Redesigning a nanobody against a plant stress-response A/B barrel domain

The most distinctive residue of this site was an alanine near the end of a target helix, just before a histidine in a loop. Its side chain offered almost nothing to hold, but its backbone accepted a hydrogen-bonding partner from each of two binder side chains. The target was the stress-response A/B barrel domain-containing protein from Pentapetalae, and the binder was a nanobody of 117 residues. Structures and outcomes alike were computed by a prediction model, and none has been tested in the laboratory.

Target sequence: MGEFKHLAVVKFKDGAAVDEILKGLQDLISQVDTVKSFEWGQDLESHEMVRQGFTHVFTVTFGTKDEFDAYVAHPKHVEFSTVFLAAIEKVVVLDFHSISVKPTPAA

Starting nanobody sequence: QVQLQESGGGLVEAGGSLRLSCLGSGLTEPFKVMGWFRQAPGKEREFVASILSNGKTKNYADSVKGRFTISRDNAKNTVYLQMSSLKPEDTAVYYCAGLLESLRWVWGQGTQVTVSS

The two are predicted to dock like this:
């Protein structure tokens, strides 16, 4: 079974302090040793109807679901999530074990 | 409407114990994670403990590890905080909080815990 991935697709509320929230999220990720990788991005060119108003995507990778569960309960995650979720207008979350079709070469 | 109600606070001497309870009512969806926070006068609210819906995944602030135990009874929609070896520094208003599966936080009104030296 592949790595465990937590995917969030987000639209922030108008007027949200997005830059501060993104910095806080990066700080959180740096404090959780079981996070294998973290990536985020902002939508560039998707047509608004297809994008359905979402603007940002976040992907957090763990070795196992148990590591993800520990992350959810982690003090820094719980504290930060009160700020993060208050700034969100809507979100889609998918949690899954990845299936690797074209594996990334080892560094 | 989803509500959380804390109980069990009070005055206790240093070294003593208290058990806080938090009852959820009006639930139309489960809590993904529940926990306890506290706020001492003049300080920011801080994390104390959390527990996932599986009843097994728990976390604690460093300041309370080994002294406090969080547990939950999913059938009663209740979360507990067993506090032992209490110190004056534990004096605070204790808030129960839960994150709904819809990703909205629900907060209780708070219960006062006062630890006298």
């Amino acid at each position: 079974m592949g790595e465990f991935k937590h995917l969030a697709v987000v639209k922030f509320k108008d007027g949200a302090a997005v830059d501060e929230i993104l910095k806080g999220l990066q700080d959180l990720i740096s404090q959780v040793d079981t996070v294998k990788s973290f990536e985020w991005g902002q939508d560039l060119e998707s047509h608004e109807m297809v994008r359905q108003g979402f603007t940002h995507v976040f992907t957090v990778t763990f070795g196992t679901k148990d590591e993800f569960d520990a992350y959810v309960a982690h003090p820094k995650h719980v504290e930060f999530s009160t700020v993060f979720l208050a700034a969100i207008e809507k979100v889609v979350v998918l949690d899954f074990h990845s299936i690797s079709v074209k594996p990334t070469p080892a560094a | 409407q989803v509500q959380l109600q804390e109980s069990g606070g009070g005055l206790v001497e240093a070294g003593g114990s208290l058990r806080l309870s938090c009852l959820g009512s009006g639930l139309t969806e489960p809590f993904k994670v529940m926990g306890w926070f506290r706020q001492a006068p003049g300080k920011e609210r801080e994390f104390v403990a959390s527990i996932l819906s599986n009843g097994k995944t728990k976390n604690y602030a460093d300041s309370v590890k080994g002294r406090f135990t969080i547990s939950r009874d999913n059938a009663k929609n209740t979360v507990y905080l067993q506090m032992s070896s209490l110190k004056p520094e534990d004096t605070a208003v204790y808030y129960c909080a839960g994150l709904l599966e819809s990703l909205r936080w629900v907060w209780g009104q708070g219960t006062q815990v006062t630890v006298s030296s």

Residues are numbered sequentially along each chain, not by an antibody scheme. The alanine was target Ala73, hydrogen-bonded through its backbone to binder Ser50 and Asn59, both in CDR2. Around it lay a largely nonpolar surface. Binder Leu52 (CDR2) touched target Asp69, Val72 and Ala73, and Lys32 (CDR1) lay against Val72. The framework residues Phe37 and Phe47 covered Val78, with Phe47 also reaching Pro75 and Glu79. In CDR3, Leu99 and Leu103 met Leu85, while Trp105 contacted Val78 and Thr82 and hydrogen-bonded to Ser81. Each variant below was compared with the template, the best-ranked design at that point, and replaced it only if its predicted binding was better.

The first variant combined two substitutions, Leu52 to Met and Leu99 to Val. In the template, Leu52 rested on target Asp69, Val72 and Ala73, and Leu99 on Leu85. Predicted binding was greatly reduced, and the template was kept. The model gave no reliable placement for either new side chain. Both replacements were nonpolar, so side-chain shape may have mattered more than polarity, though the two effects could not be separated.

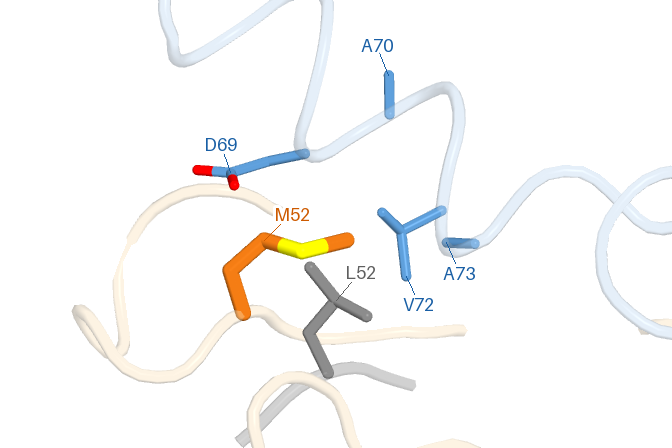
Close-up of Leu52 to Met near target Asp69, Ala70, Val72 and Ala73, with the old side chain gray, the new one orange and the target residues blue. Only one of the repeated predictions is pictured each time, with dashes for its possible hydrogen bonds; a bond that most other predictions lack is treated as absent in the text.

The next variant carried Asn59 to Asp and Leu99 to Ile. Asn59 hydrogen-bonded to the backbone of target Ala73 and lay against Pro75; Leu99 again met Leu85. A large predicted loss followed, and the template stood. Neither new side chain could be placed with confidence. Aspartate brought a negative charge where a neutral amide had been, which may have suited the Ala73 backbone less well, but the change at Leu99 may have contributed.

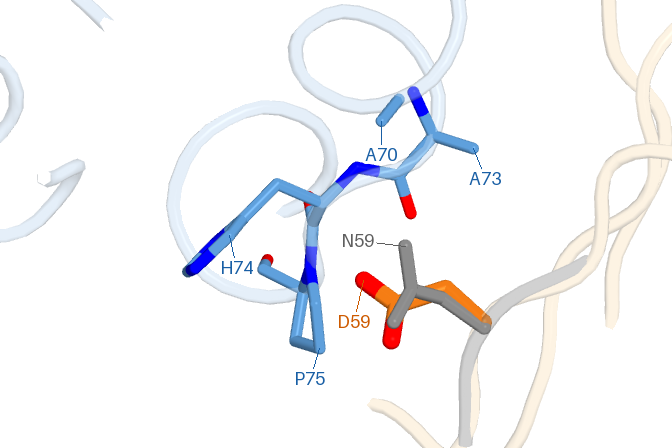
Close-up of Asn59 to Asp, laid onto the earlier design's pose, with target Ala70, Ala73, His74 and Pro75.

Trp105 to Met was then tried alone. This CDR3 tryptophan contacted target Val78 and Thr82 and hydrogen-bonded to Ser81. The modelled interaction became weaker, so the template was retained. The position of Met105 was uncertain. Methionine is nonpolar but lacks both the broad aromatic ring system and the hydrogen-bonding group of tryptophan, a plausible reason for the loss.

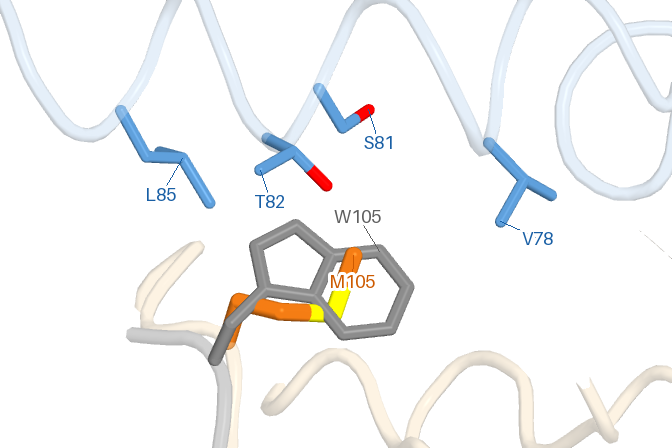
Close-up of Trp105 to Met with target Val78, Ser81, Thr82 and Leu85.

Another variant joined Thr57 to Leu in CDR2 with Leu103 to Ile in CDR3. Thr57 made only slight contact with target Asp69, Ala70 and Ala73, whereas Leu103 lay against Leu85. Predicted binding was essentially unchanged, and the template was not replaced. Leu57 now rested on Ala70, and Ile103 exchanged Leu85 for Val91 and Val93. Binder Val33 gained Ala73, and Phe37 and Trp107 gained Thr82, but Leu52 lost Asp69 and Val72. These gains and losses may have offset one another.

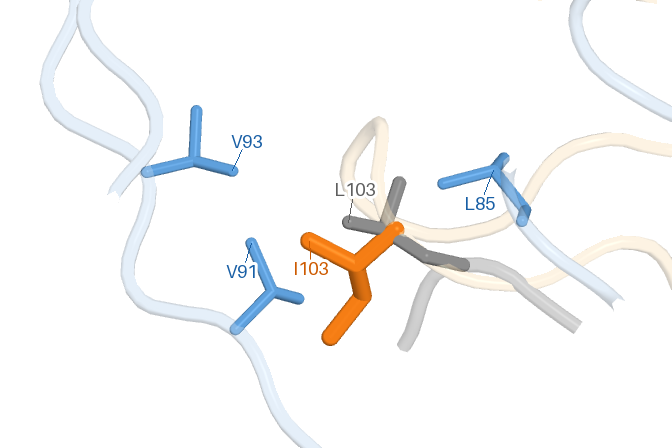
Close-up of Leu103 to Ile with target Leu85, Val91 and Val93.

In CDR1, Lys32 to Arg was paired with Val33 to Ile. Lys32 touched target Val72, while Val33 had no lasting contact. There was again no appreciable change in predicted binding, and the template remained. Arg32 made only faint contact with Phe68, Val72 and Asp95, and Ile33 now reached Val72. Both substitutions were conservative, keeping the positive charge at one position and a nonpolar side chain at the other, which may explain the small effect.

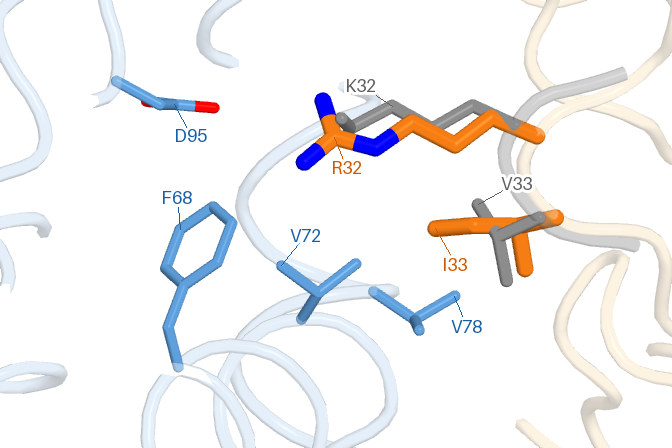
Close-up of Lys32 to Arg and Val33 to Ile with target Phe68, Val72, Val78 and Asp95.

Leu52 to Tyr was combined with Leu103 to Gly. The two leucines touched, respectively, target Asp69, Val72 and Ala73, and target Leu85. The result was a large predicted loss, leaving the template in place. No dependable contacts could be assigned to either new residue. Glycine has no side chain with which to cover Leu85, and tyrosine is bulkier than leucine; either change, or both, may have been harmful.

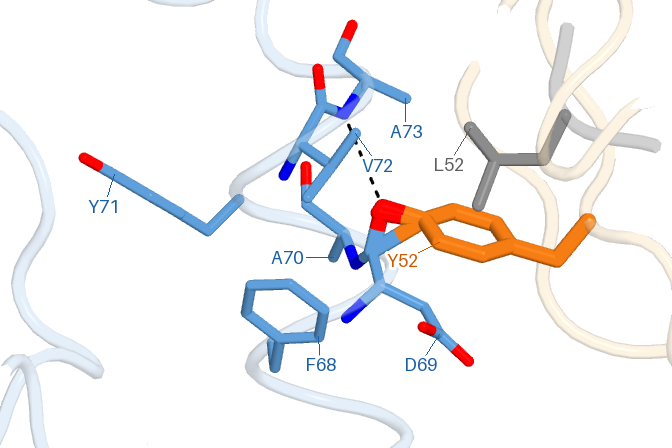
Close-up of Leu52 to Tyr with target Phe68, Asp69, Ala70, Tyr71, Val72 and Ala73.

The single substitution Leu52 to Phe examined the same CDR2 position, where leucine met target Asp69, Val72 and Ala73. Predicted binding was reduced, and the template was unchanged. The new ring had no well-defined position. Because phenylalanine is also nonpolar, its larger, flat ring may simply have fitted this place less well than leucine.

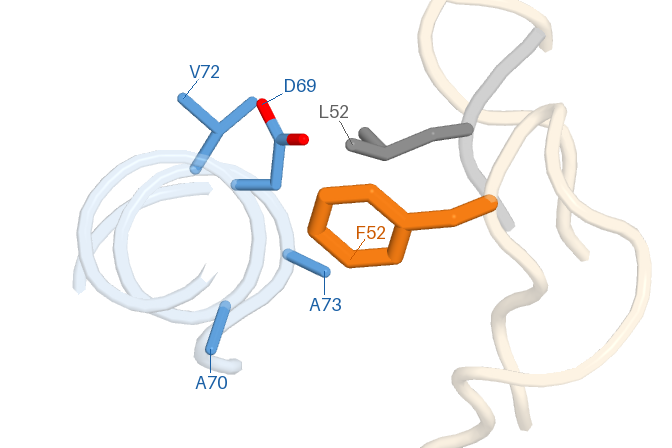
Close-up of Leu52 to Phe with target Asp69, Ala70, Val72 and Ala73.

Two CDR2 substitutions followed together, Ser50 to Gly and Thr57 to Arg. Ser50 supplied a hydrogen bond to the backbone of target Ala73; Thr57 only grazed Asp69, Ala70 and Ala73. The modelled interaction weakened, and the template was carried on. The model was unsure where the altered residues lay. Glycine cannot replace the side-chain hydrogen bond of serine, which may account for part of the loss, although the arginine could not be excluded as a cause.

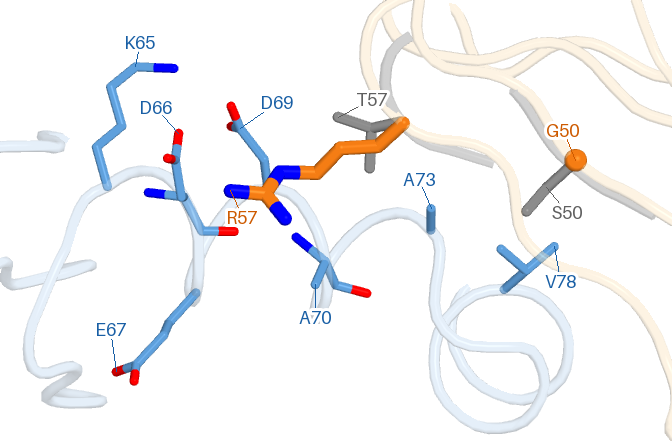
Close-up of Ser50 to Gly and Thr57 to Arg, laid onto the earlier design's pose, with target Lys65, Asp66, Glu67, Asp69, Ala70, Ala73 and Val78.

In CDR3, Leu99 to Met was joined with Leu103 to Gln. Both leucines lay against target Leu85. A predicted loss resulted, and the template did not change. Neither replacement adopted a trustworthy position. The polar amide of glutamine was probably a poorer partner for nonpolar Leu85, but the pair did not show how much each substitution contributed.

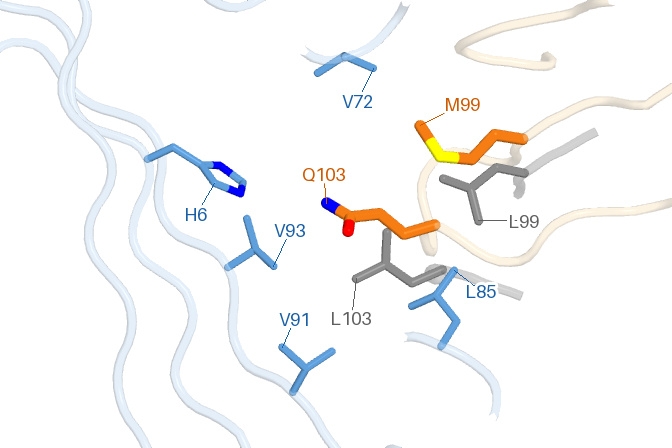
Close-up of Leu99 to Met and Leu103 to Gln with target His6, Val72, Leu85, Val91 and Val93.

Ser53 to Trp in CDR2 was next combined with Leu103 to Tyr in CDR3. Ser53 had no lasting target contact, and Leu103 touched target Leu85. The modelled interaction became much stronger, and this variant became the template. Tyr103 kept Leu85 and added His6 and Val93, whereas Trp53 still had no lasting contact. Val33 also gained Ala73 and Trp107 gained Thr82, while Leu52 lost Val72. The contacts suggested that the larger aromatic side chain at position 103 helped, but any contribution from Trp53 remained untested.

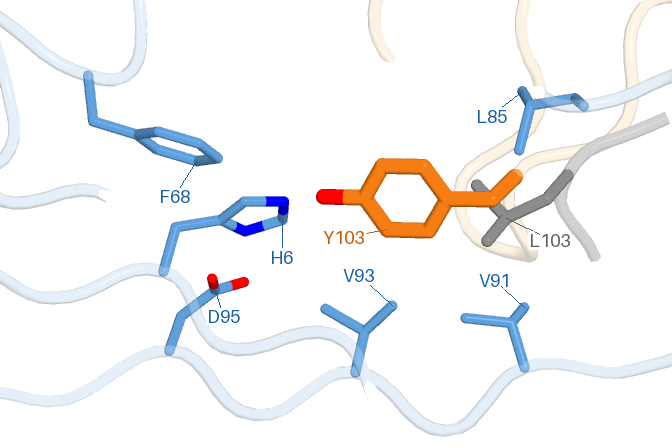
Close-up of Leu103 to Tyr with target His6, Phe68, Leu85, Val91, Val93 and Asp95.

On this new template, Leu99 to Ser was tested alone. Leu99 now made only slight contact with target Leu85. Even so, predicted binding fell sharply, and the template was kept. Ser99 could not be placed reliably. Replacing a nonpolar side chain with a small polar one may have been unfavorable, but so slight a contact did not explain the size of the loss.

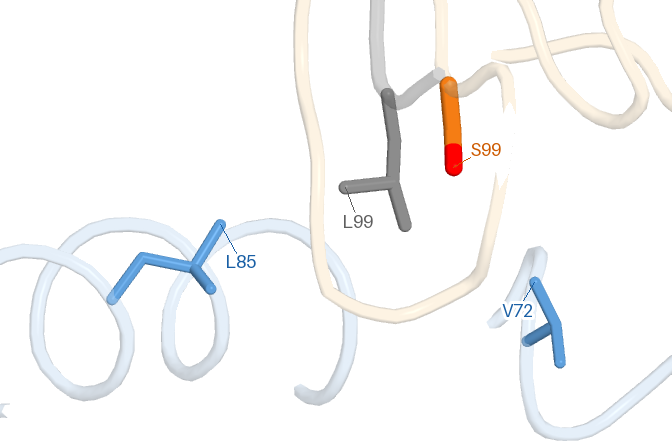
Close-up of Leu99 to Ser with target Val72 and Leu85.

Thr57 to Tyr, again a single substitution, altered a CDR2 residue that made only weak contact with target Ala70 and Ala73. Predicted binding improved, and the variant became the new template. Tyr57 lay against Asp66, Asp69 and Ala70 and hydrogen-bonded to Asp66. Binder Lys56 also formed a salt bridge with Asp66, and Leu52 regained Val72. Tyrosine offered both an aromatic surface and a polar hydroxyl, a combination that probably suited this mixed patch of alanine and acidic residues.

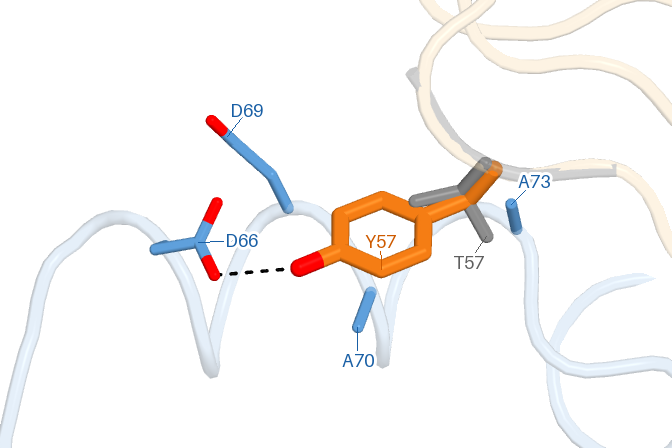
Close-up of Thr57 to Tyr with target Asp66, Asp69, Ala70 and Ala73.

Leu52 to Met was then tested without a partner. The leucine touched target Asp69, Val72 and Ala73. The outcome was a predicted loss, and the template was retained. Met52 nevertheless kept all three contacts, Lys32 gained Val72, and Tyr57 gained a hydrogen bond to the backbone of Asp66. The listed contacts therefore did not explain the result.

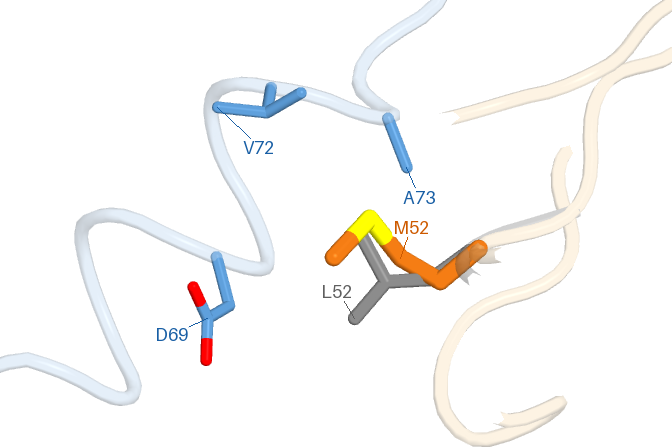
Close-up of Leu52 to Met with target Asp69, Val72 and Ala73.

Tyr57 to Thr and Tyr103 to Leu together restored the starting residues at both positions. Tyr57 touched and hydrogen-bonded to target Asp66 and also met Asp69 and Ala70; Tyr103 touched His6, Leu85 and Val93. Predicted binding was greatly reduced, so the template stayed. Thr57 kept only slight contact with Ala70 and Ala73, and Leu103 kept Leu85 alone. Val33 and Leu52 both lost Val72, and the Lys56 salt bridge disappeared. Loss of the two larger aromatic side chains was the likely cause, though their shares could not be divided.

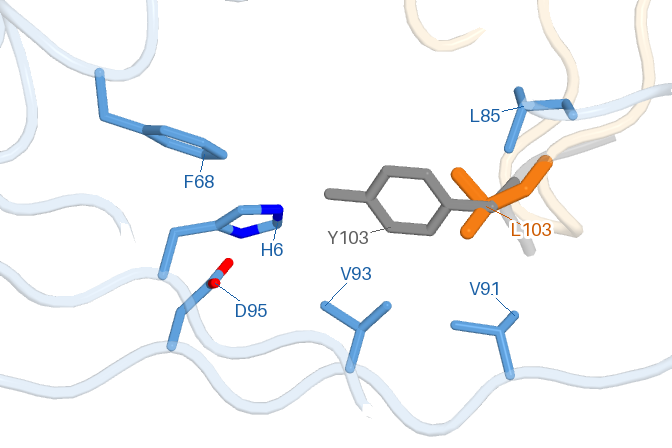
Close-up of Tyr103 to Leu with target His6, Phe68, Leu85, Val91, Val93 and Asp95.

Tyr57 to Ile was paired with Arg104 to Glu. Tyr57 made the same contacts with target Asp66, Asp69 and Ala70, while Arg104 had no steady partner. The modelled interaction was weaker, and the template was not replaced. Ile57 still met Asp69 and Ala70 but lost Asp66, and the salt bridge from Lys56 was also gone. Isoleucine cannot form a side-chain hydrogen bond, which may have contributed. Glu104 made no steady contact, but its reversed charge could not be ruled out as a factor.

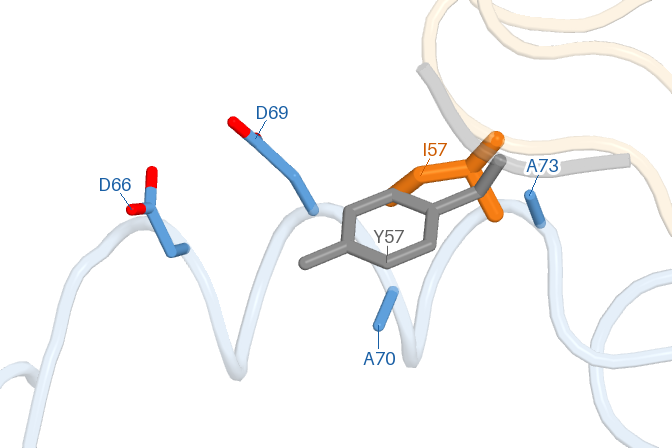
Close-up of Tyr57 to Ile with target Asp66, Asp69, Ala70 and Ala73.

Ser50 to Ala was introduced with Tyr103 to His. Ser50 hydrogen-bonded to the backbone of target Ala73, and Tyr103 touched His6, Leu85 and Val93. Predicted binding was reduced, and the template was maintained. Ala50 now met Val78 but had no hydrogen bond; His103 kept Leu85 and Val93 but lost His6, while Phe37 gained Thr82. The missing hydrogen bond and the smaller ring at position 103 may both have mattered.

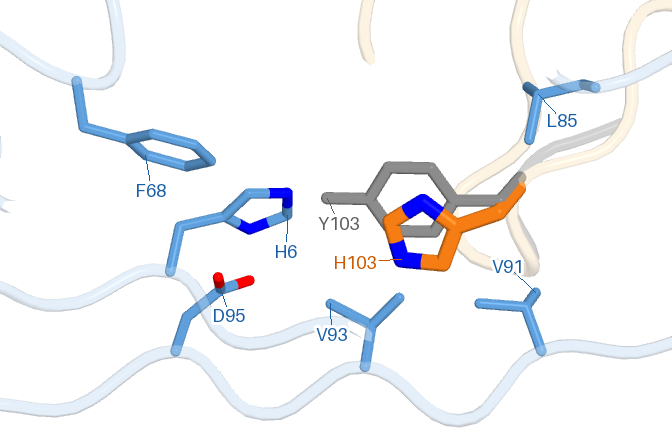
Close-up of Tyr103 to His with target His6, Phe68, Leu85, Val91, Val93 and Asp95.

Val33 to Ile was combined with Tyr103 to Leu. Val33 touched target Val72 and Ala73, and Tyr103 met His6, Leu85 and Val93. A large predicted loss followed, with the template retained. Ile33 preserved both contacts of the valine, but Leu103 reached only Leu85. The loss of aromatic reach at position 103 was the more likely reason, although the pairing left this unproven.

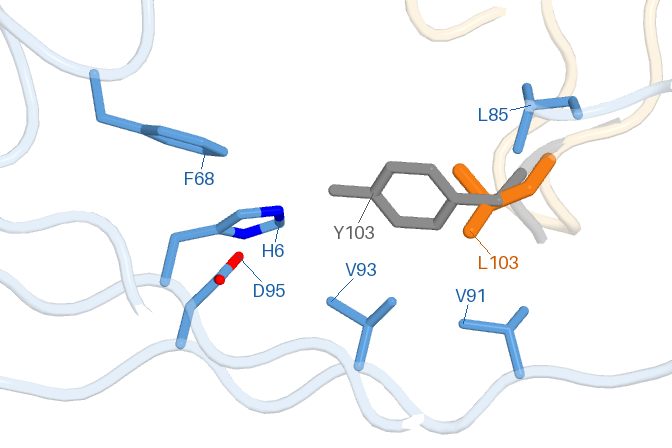
Close-up of Tyr103 to Leu with target His6, Phe68, Leu85, Val91, Val93 and Asp95.

Tyr57 to Lys was joined with Tyr103 to Met. The tyrosines contacted target Asp66, Asp69 and Ala70 in one case, and His6, Leu85 and Val93 in the other. Predicted binding was again much reduced, and the template remained. Lys57 touched only Ala70, despite a positive charge that might have been expected to favor the nearby acidic residues. Met103 kept Leu85 and Val93 but lost His6, and Leu52 lost Val72. Loss of both aromatic side chains was a reasonable explanation, without assigning the effect to either one.

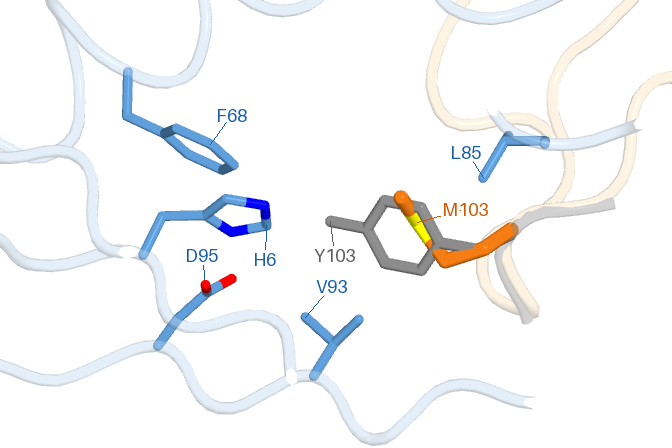
Close-up of Tyr103 to Met with target His6, Phe68, Leu85, Val93 and Asp95.

The best design overall was therefore the template carrying Ser53 to Trp, Leu103 to Tyr and Thr57 to Tyr. Its predicted binding was far better than that of the starting nanobody, and its modelled interface was confident.

Final nanobody sequence: QVQLQESGGGLVEAGGSLRLSCLGSGLTEPFKVMGWFRQAPGKEREFVASILWNGKYKNYADSVKGRFTISRDNAKNTVYLQMSSLKPEDTAVYYCAGLLESYRWVWGQGTQVTVSS

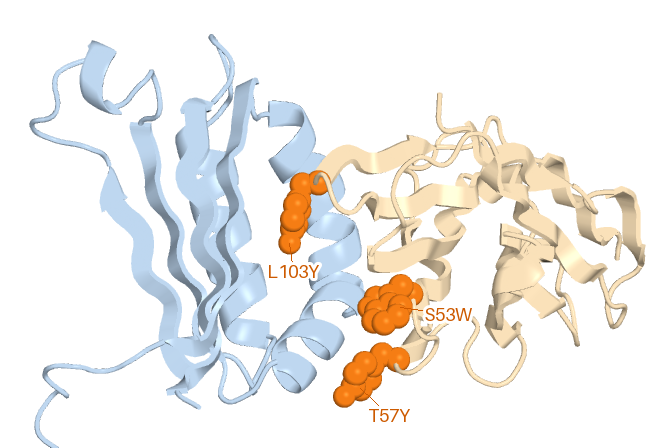
The whole final complex, with the target pale blue, the binder pale orange and the side chains that differ from the start shown as orange spheres.

Taken together, the predictions favored a binder that covered the target's nonpolar helix and strand surface while satisfying a few polar groups. Position 57 favored tyrosine, the clearest single gain, which met Asp66, Asp69 and Ala70; Lys56 added a salt bridge to Asp66. Position 103 appeared to favor a large aromatic side chain able to reach His6, Leu85 and Val93, although every substitution there was made alongside another. Trp53 accompanied the first tyrosine gain, but its own value remained unknown.

At position 52, leucine was preferred: methionine and phenylalanine each reduced predicted binding when tested alone, even though methionine kept the same contacts. Trp105 was worth keeping for its aromatic surface and its hydrogen bond to Ser81. Leucine was also the safest choice at position 99, where serine alone was strongly unfavorable and the other replacements were tested only in pairs. Small polar side chains able to hydrogen-bond to the Ala73 backbone seemed useful at positions 50 and 59, but this too rested on paired substitutions. Position 33 appeared to tolerate either valine or isoleucine. The predictions advised against giving up the aromatic side chains at 57, 103 and 105, placing a negative charge at 59, or assuming that a preserved contact guaranteed preserved binding.